The target is the small ribosomal subunit protein uS10c.

Target sequence: MKIRLQIKAYDYRLMNQVCDKICSIVTLTNANLKGPVPLPTRRKIYCVLRSPHVNKDAREHFEIKTYKRLIDIQNSSLQTIDSLKQLNLPAGIDLCVNFI

Starting nanobody, numbered sequentially along the chain: EVQLQASGGGFVQPGGSLRLSCAASGATFGVIVMGWFRQAPGKEREFVSAIFLDSSGQHYYADSVKGRFTISRDNSKNTVYLQMNSLRAEDTATYYCAWLLKIGPGRFYRYWGQGTQVTVSS

Computed backbone of the complex, before any changes:
């Protein structure tokens, strides 16, 4: 059974920690690992007014970076999947699972 | 160089308890997780339990042992323990400890200790 994980995070240190834990679980349960492969970082710039009475020219800008990694798991077992379900993911991690 | 020493096996009656230990010696830099595996005669080696060596101490169990086995560690001695309670005949196996050393992104080297025999029989 092949599984594709897509992991998104706003913090690259957090991303690396989560990727290490996922990969170690895959290795411990004798599944085959491909990746992690970094995907392009997305940047979104938000322009907001500070208050309803602020001039249009007085705007604030902030940037949100979204880091993305891809992990493919081959020869996964129910034990691999159950172990990954038990993994405690910190806040700020978005995990997408696709079966292929 | 890492060397793993597993101990604590023995003969026990069904419903009994044993405590396995796995001590590591040598350079342990880069080891991120320790695990327990077991192999009964004529069967493949199967996962039993694992614990992360970071500050979180997250741990995992195979379904077959959940609720009966408890993994723990002693940071001061580089030692991981497996407390086995409510032992059953099906738990009879050679128990191995293993360490995962991170050598790169998604790349690990697995060290195996010598096995310790656990026999559960009336």
């Amino acid at each position: 059974m092949k599984i594709r994980l897509q992991i998104k995070a706003y913090d690259y240190r957090l991303m690396n920690q989560v990727c290490d834990k996922i990969c170690s679980i895959v290795t411990l349960t004798n599944a085959n690992l491909k990746g992690p492969v970094p995907l392009p970082t997305r940047r979104k710039i938000y322009c907001v007014l500070r208050s309803p009475h602020v001039n249009k020219d007085a705007r604030e800008h902030f940037e949100i970076k979204t880091y993305k990694r891809l992990i493919d798991i081959q020869n996964s077992s129910l034990q691999t999947i159950d172990s990954l379900k038990q993994l405690n993911l910190p806040a700020g991690i978005d995990l997408c699972v696709n079966f292929i | 160089e890492v060397q793993l020493q597993a101990s604590g096996g023995g003969f026990v009656q069904p419903g009994g308890s044993l405590r396995l230990s796995c001590a590591a010696s040598g350079a342990t830099f880069g080891v991120i997780v320790m695990g327990w595996f077991r192999q009964a005669p004529g069967k493949e080696r199967e996962f039993v339990s694992a614990i992360f060596l970071d500050s979180s101490g997250q741990h995992y169990y195979a379904d077959s042992v959940k609720g009966r086995f408890t993994i723990s560690r002693d940071n001061s001695k580089n030692t991981v323990y497996l407390q086995m309670n409510s032992l059953r005949a099906e738990d009879t196996a050679t128990y191995y400890c293993a360490w995962l050393l991170k050598i790169g992104p998604g790349r690990f080297y697995r060290y195996w200790g010598q096995g310790t025999q656990v026999t559960v029989s009336s």

Every structure described here, like every gain, loss or tie, is a computed estimate rather than a measurement.

Round 1 tests L100H in CDR3 of the starting design, our first reference. The binder's Leu100 rests against Ser24, Thr27 and Leu28 of a target helix. The mutation is predicted to be harmful. The variant cannot be placed reliably on the target, so we can only infer that a polar imidazole is a poor match for the methyl groups of target Thr27 and Leu28.

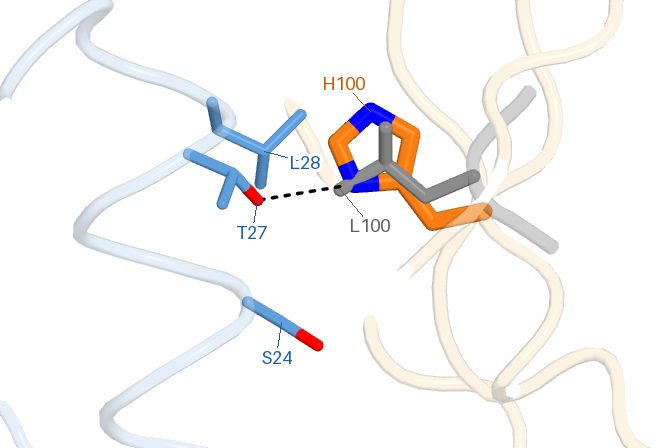
L100H beside target Ser24, Thr27 and Leu28, with the old side chain in gray, the new one in orange and target residues in blue. Each close-up shows one of several predicted models, with close polar atoms joined by dashes; some don't hold up in repeat predictions, and the text doesn't count them.

In round 2, I32Y changes a CDR1 isoleucine that only grazes target Asp20 and Ser24. Computed binding goes up, and the variant becomes the reference. Tyr32 lies across target Asp20, Lys21 and Ser24 and hydrogen-bonds to the Lys21 backbone, suggesting that the longer, flatter side chain covers surface the isoleucine could hardly reach. Other contacts shift too: the binder's Phe52 reaches target Leu87, and its Gly106 backbone bonds to target Asp20, while its Val33 leaves target Leu28.

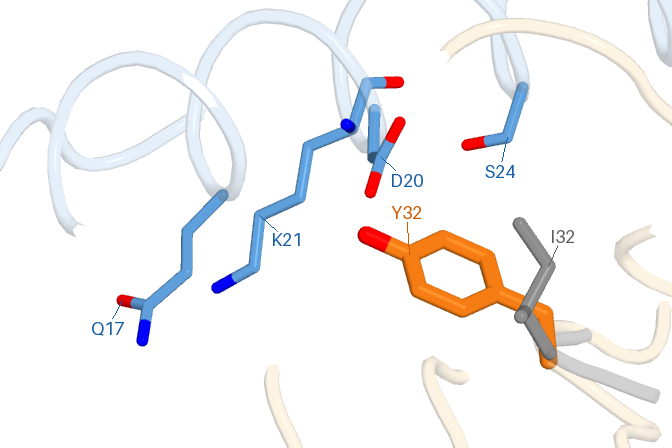
I32Y with target Gln17, Asp20, Lys21 and Ser24.

Round 3 makes F52K in CDR2, where the phenylalanine touches target Lys21, Ile25 and Leu87. This design is far inferior by the score. No dependable binding geometry emerges. The likely trouble is that an aromatic cover for hydrophobic residues has been exchanged for a positive charge next to the target's own lysine.

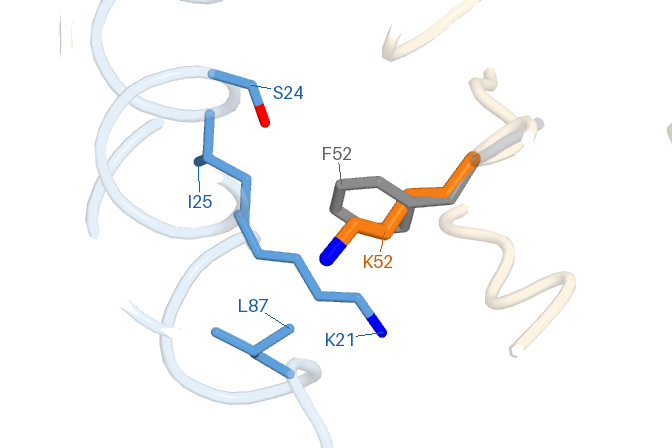
F52K, laid onto the earlier design's pose, with target Lys21, Ser24, Ile25 and Leu87.

R110Y, in round 4, replaces a CDR3 arginine that hydrogen-bonds to target Asn30 and to the backbone of target Thr27. Computed binding drops sharply, and the modelled position of the binder becomes uncertain. Arginine offers several hydrogen-bond donors on a flexible arm, an arrangement that a stiff ring with one hydroxyl probably cannot reproduce at this end of the helix.

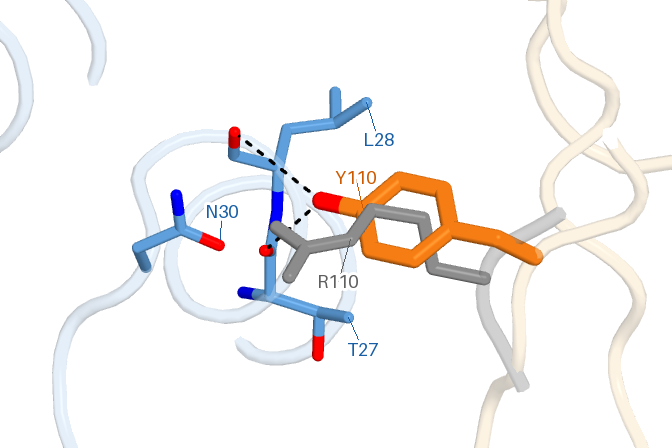
R110Y near target Thr27, Leu28 and Asn30.

Round 5 combines Y32K/F108Y. The binder's Tyr32 covers target Asp20, Lys21 and Ser24, while Phe108 in CDR3 lies against target Asp20, Cys23, Ser24 and Thr27. Together the mutations are predicted to be very harmful, and the complex has no trustworthy model. Losing the ring at 32 could be responsible, as could crowding a hydroxyl into the interface at 108, but this round cannot separate the two.

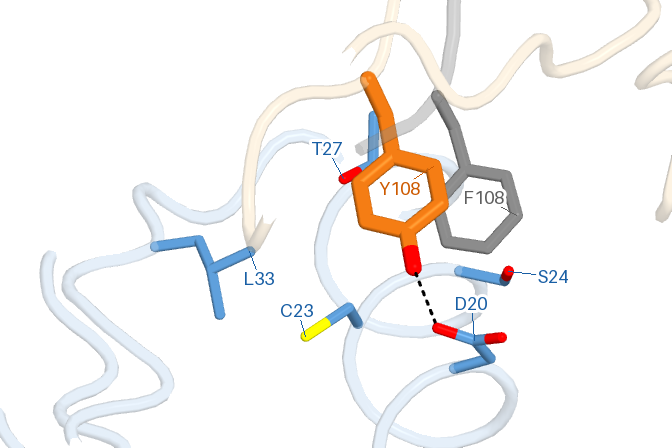
The F108Y mutation with target Asp20, Cys23, Ser24, Thr27 and Leu33.

The mutation in round 6 is P105D, at a CDR3 proline that merely brushes target Asp20. The variant is inferior by the score. Asp105 stays just as marginal, and the binder's Phe52 loses touch with target Leu87. The contacts explain little, although placing one carboxylate near another or loosening a loop that proline had stiffened could each carry a cost.

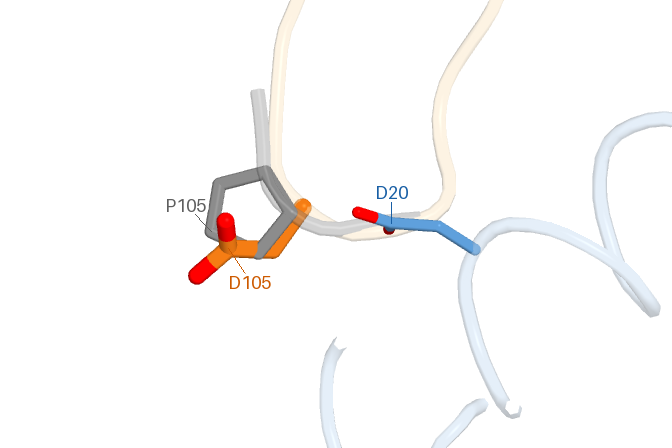
P105D and target Asp20.

Round 7 tries F52R, again at the ring that meets target Lys21, Ile25 and Leu87. Computed binding goes down. As with lysine, the binder finds no convincing placement, which supports the inference that this largely nonpolar patch, with a positive charge already at its edge, is unsuited to a basic side chain.

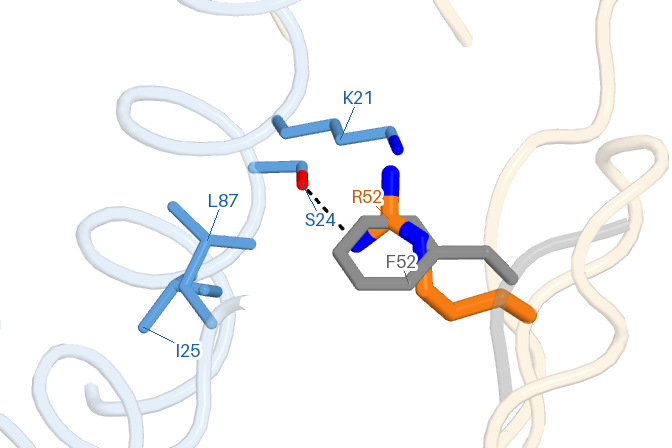
F52R among target Lys21, Ser24, Ile25 and Leu87.

In round 8, G106F adds a side chain to a CDR3 position whose only contact is a backbone hydrogen bond to target Asp20. The result is superior by the score and takes over as the reference. Phe106 keeps that bond and spreads over target Asn16, Cys19, Asp20, Cys23 and Pro36. The gain probably comes from burying the cysteines and proline, a hydrophobic surface that glycine has no means of covering. Meanwhile the binder's Arg110 gives up its bond to the target Thr27 backbone and settles against Leu28.

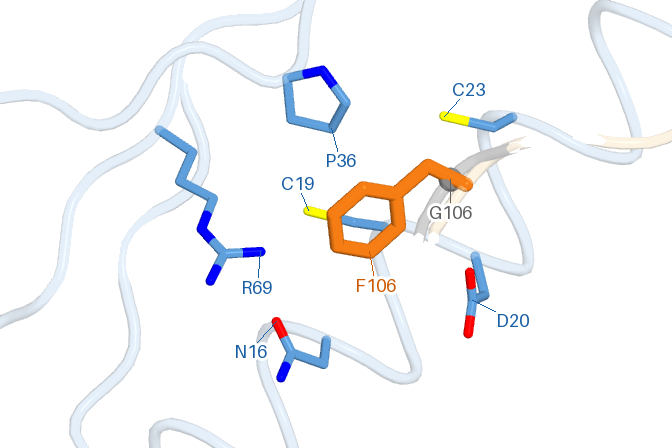
G106F with target Asn16, Cys19, Asp20, Cys23, Pro36 and Arg69.

Round 9 introduces Q58E in CDR2. The binder's Gln58 leans on Asn88 in a target loop and hydrogen-bonds to its backbone. The substitution is predicted to be harmful. Glu58 leaves that loop to form a salt bridge with target Lys21, while the binder's Asp54 and Ser56 lose their bonds to the same lysine and its Phe52 loses target Leu87. A new salt bridge, it seems, can be a poor trade when it displaces existing partners.

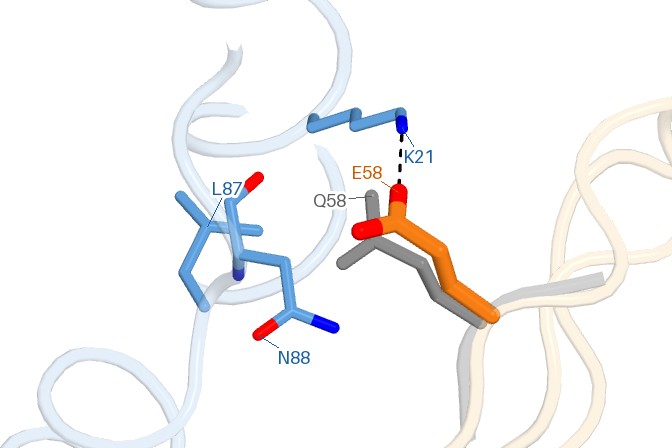
Q58E with target Lys21, Leu87 and Asn88.

F108L follows in round 10, altering the ring that sits on target Asp20, Cys23, Ser24 and Thr27. Computed binding falls steeply, and the binder's placement is left unresolved. Since leucine is also hydrophobic, the position probably depends on shape as well: a broad, flat ring can span successive helical turns that a smaller, branched side chain cannot.

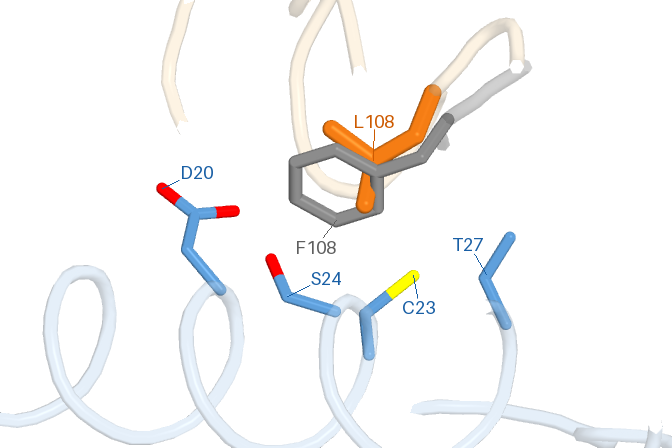
F108L beside target Asp20, Cys23, Ser24 and Thr27.

Round 11 tests Q58H, replacing the glutamine that holds target Asn88. The change is predicted to be harmless but brings no advantage, so the reference stays. His58 hydrogen-bonds to the backbone of target Gln86 instead and touches Leu87 and Asn88, while the binder's Phe52 slips off Leu87. One backbone bond apparently substitutes for another in this part of the target.

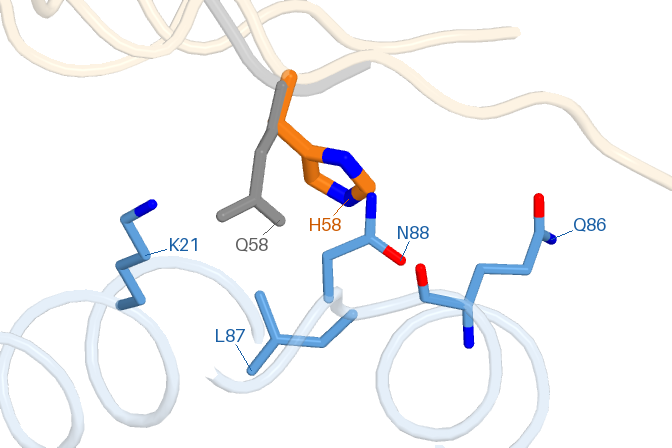
Q58H near target Lys21, Gln86, Leu87 and Asn88.

In round 12, Y32G removes the CDR1 side chain that covers target Asp20, Lys21 and Ser24. By the score, the variant is greatly inferior. It has no reliable docked arrangement, presumably because glycine leaves that surface bare and may also make the loop more mobile. Together with round 2, this argues that the bulk of the tyrosine is useful.

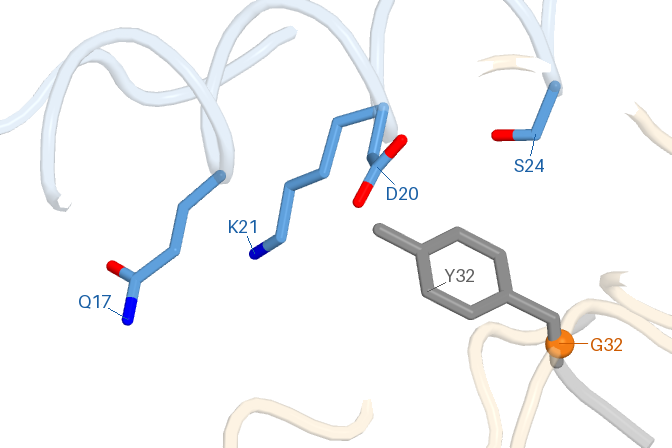
Y32G with target Gln17, Asp20, Lys21 and Ser24.

Round 13 makes F52M, an uncharged replacement for the ring touching target Lys21, Ile25 and Leu87. Computed binding goes down. Met52 retains only the Lys21 contact, the binder's Asp54 and Ser56 lose their bonds to that lysine, and its Arg110 comes away from target Leu28. Charge therefore cannot be the whole story at position 52. All the replacements lack the rigid aromatic ring, which may both fill the patch and hold the lysine near its polar partners.

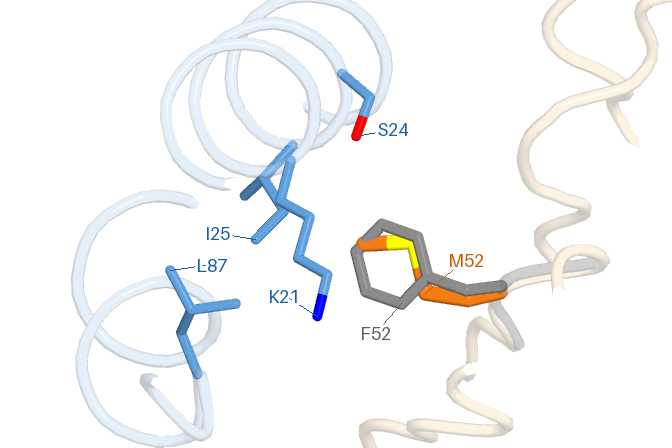
F52M with target Lys21, Ser24, Ile25 and Leu87.

Round 14 pairs V33L/L100I. The binder's Val33 in CDR1 only skims target Ser24 and Leu28, while its Leu100 is in firm contact with both. The pair is predicted to be helpful, and both mutations enter the reference. Leu33 now fits against target Ser24, Ile25 and Leu28, Ile100 adds target Thr27 to its neighbors, and the framework's Tyr60 gains a hydrogen bond to target Ser83. Closer nonpolar packing around the helix is a plausible cause, though neither mutation can be credited individually.

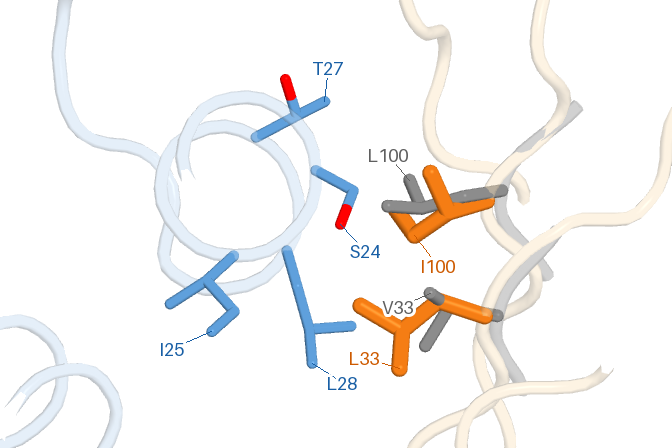
V33L/L100I with target Ser24, Ile25, Thr27 and Leu28.

I100H, in round 15, changes the isoleucine now resting on target Ser24, Thr27 and Leu28. The mutation is predicted to be strongly harmful. His100 keeps those neighbors and even hydrogen-bonds to Ser24, and the binder's Tyr60 and Arg110 gain contacts. However, its Leu33 loses target Ile25, its Phe52 loses target Leu87, and its Gln58 loses the bond to target Asn88. Read alongside round 1, this suggests that the site prefers an aliphatic side chain and that a hydrogen bond does not repay the cost of burying a polar ring.

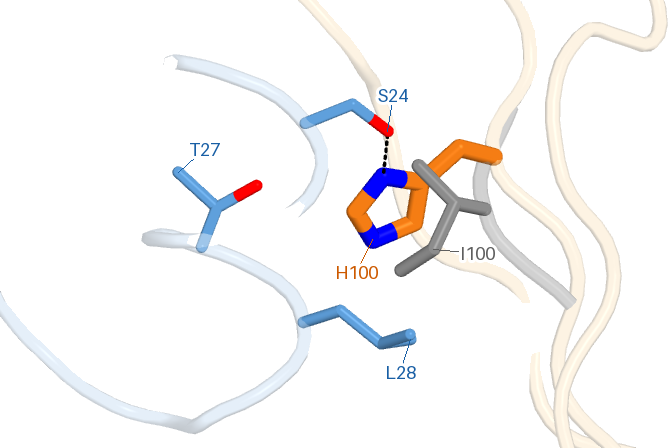
I100H beside target Ser24, Thr27 and Leu28.

Round 16 tests S55P at a CDR2 serine with no consistent target contact. Computed binding is essentially unchanged, and the mutation is not kept. Pro55 also stays clear of the target, and the loop apparently accommodates its restricted backbone.

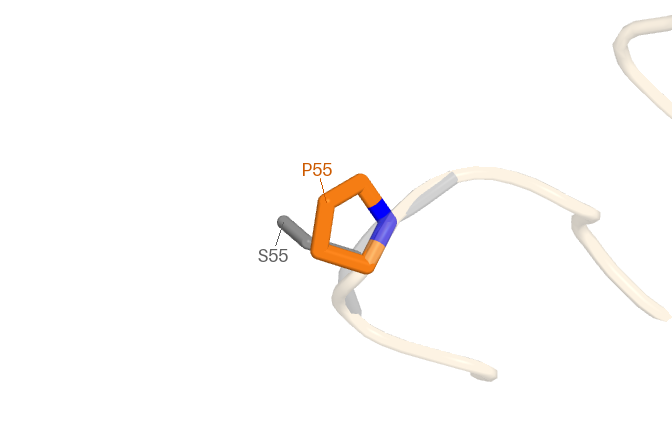
S55P, with no target residue close enough to draw.

Round 17 combines Q58E/Y109S. The binder's Gln58 is bonded to the backbone of target Asn88, and its Tyr109 in CDR3 has only a glancing contact with target Thr27. The design is about level by the score, so neither mutation is adopted. Ser109 remains peripheral. Glu58 again forms a salt bridge with target Lys21, at the expense of the bond from the binder's Ser56, but this time it keeps hold of Asn88 and leaves the binder's Asp54 bridge intact. That may explain the milder result than in round 9, although the different reference and the second mutation cloud the comparison.

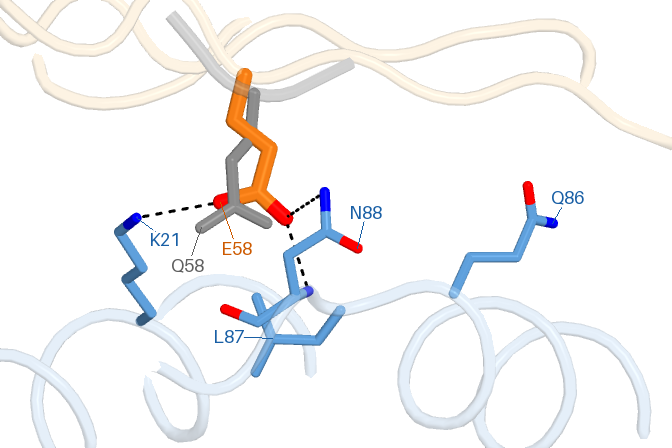
The Q58E mutation with target Lys21, Gln86, Leu87 and Asn88.

In round 18, M34S replaces a CDR1 methionine that makes no lasting contact with the target. The mutation is predicted to be harmless, with no gain, and the reference stands. Ser34 does not engage the target either. This position usually points into the nanobody core, so a neutral binding estimate says little about the stability of the fold.

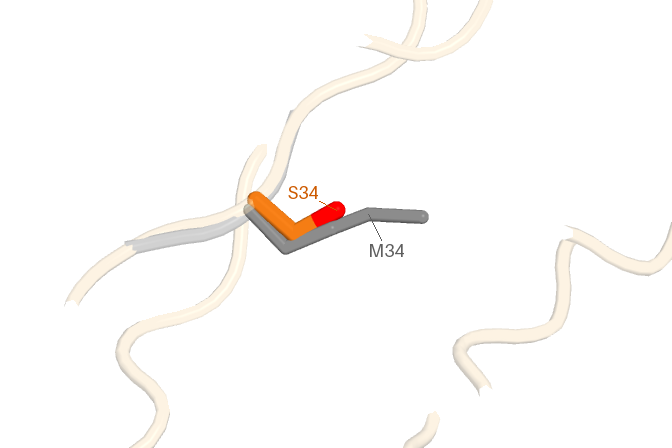
M34S, with no target residue within drawing range.

The best design overall is the reference from round 14, carrying I32Y/V33L/L100I/G106F. It is far superior to the starting design by the score, and its predicted interface is of moderate confidence.

Final sequence: EVQLQASGGGFVQPGGSLRLSCAASGATFGVYLMGWFRQAPGKEREFVSAIFLDSSGQHYYADSVKGRFTISRDNSKNTVYLQMNSLRAEDTATYYCAWILKIGPFRFYRYWGQGTQVTVSS

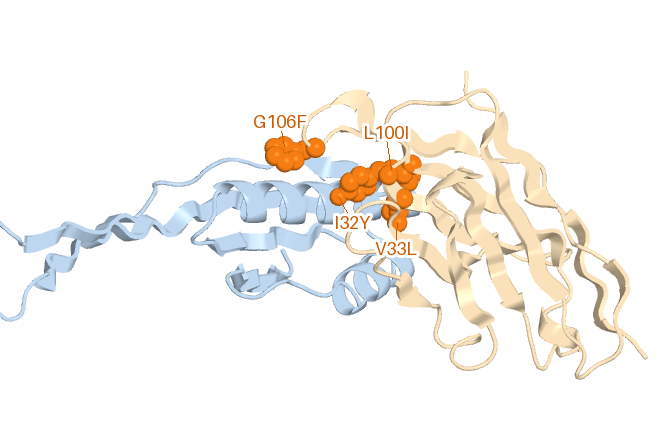
The whole final complex, with the target in pale blue, the binder in pale orange and the side chains that differ from the start as orange spheres.

For this target, the predictions favor aromatic and aliphatic cover along the helical stretch from Asn16 to Leu28. On the binder, that means phenylalanine at 106 over target Cys19, Cys23 and Pro36, phenylalanine at 108 across target Asp20 to Thr27, tyrosine at 32 against target Asp20, Lys21 and Ser24, and phenylalanine at 52 between target Lys21, Ile25 and Leu87. Around target Leu28 they favor aliphatic side chains, with the binder's Leu33 and Ile100 supported as a pair.

Polar contacts complete the modelled interface. The binder's Arg110 bonds to target Asn30 and the Leu28 backbone, and position 58 suits a neutral hydrogen-bonding residue, glutamine or histidine, near target Gln86 to Asn88. The binder's Asp54 and Ser56 hold target Lys21, its Lys102 pairs with target Asp20, and its Tyr60 meets target Ser83 and Gln86, though none of these binder residues is tested by mutation.

The predictions argue against giving up the binder's rings at 32, 52 or 108, and against histidine at 100, tyrosine at 110 or aspartate at 105. Glutamate at 58 shows no benefit and can compete for a target lysine that already has partners. The designs that fare best reach more of the target's surface with well-fitted side chains while preserving its salt bridges to the binder.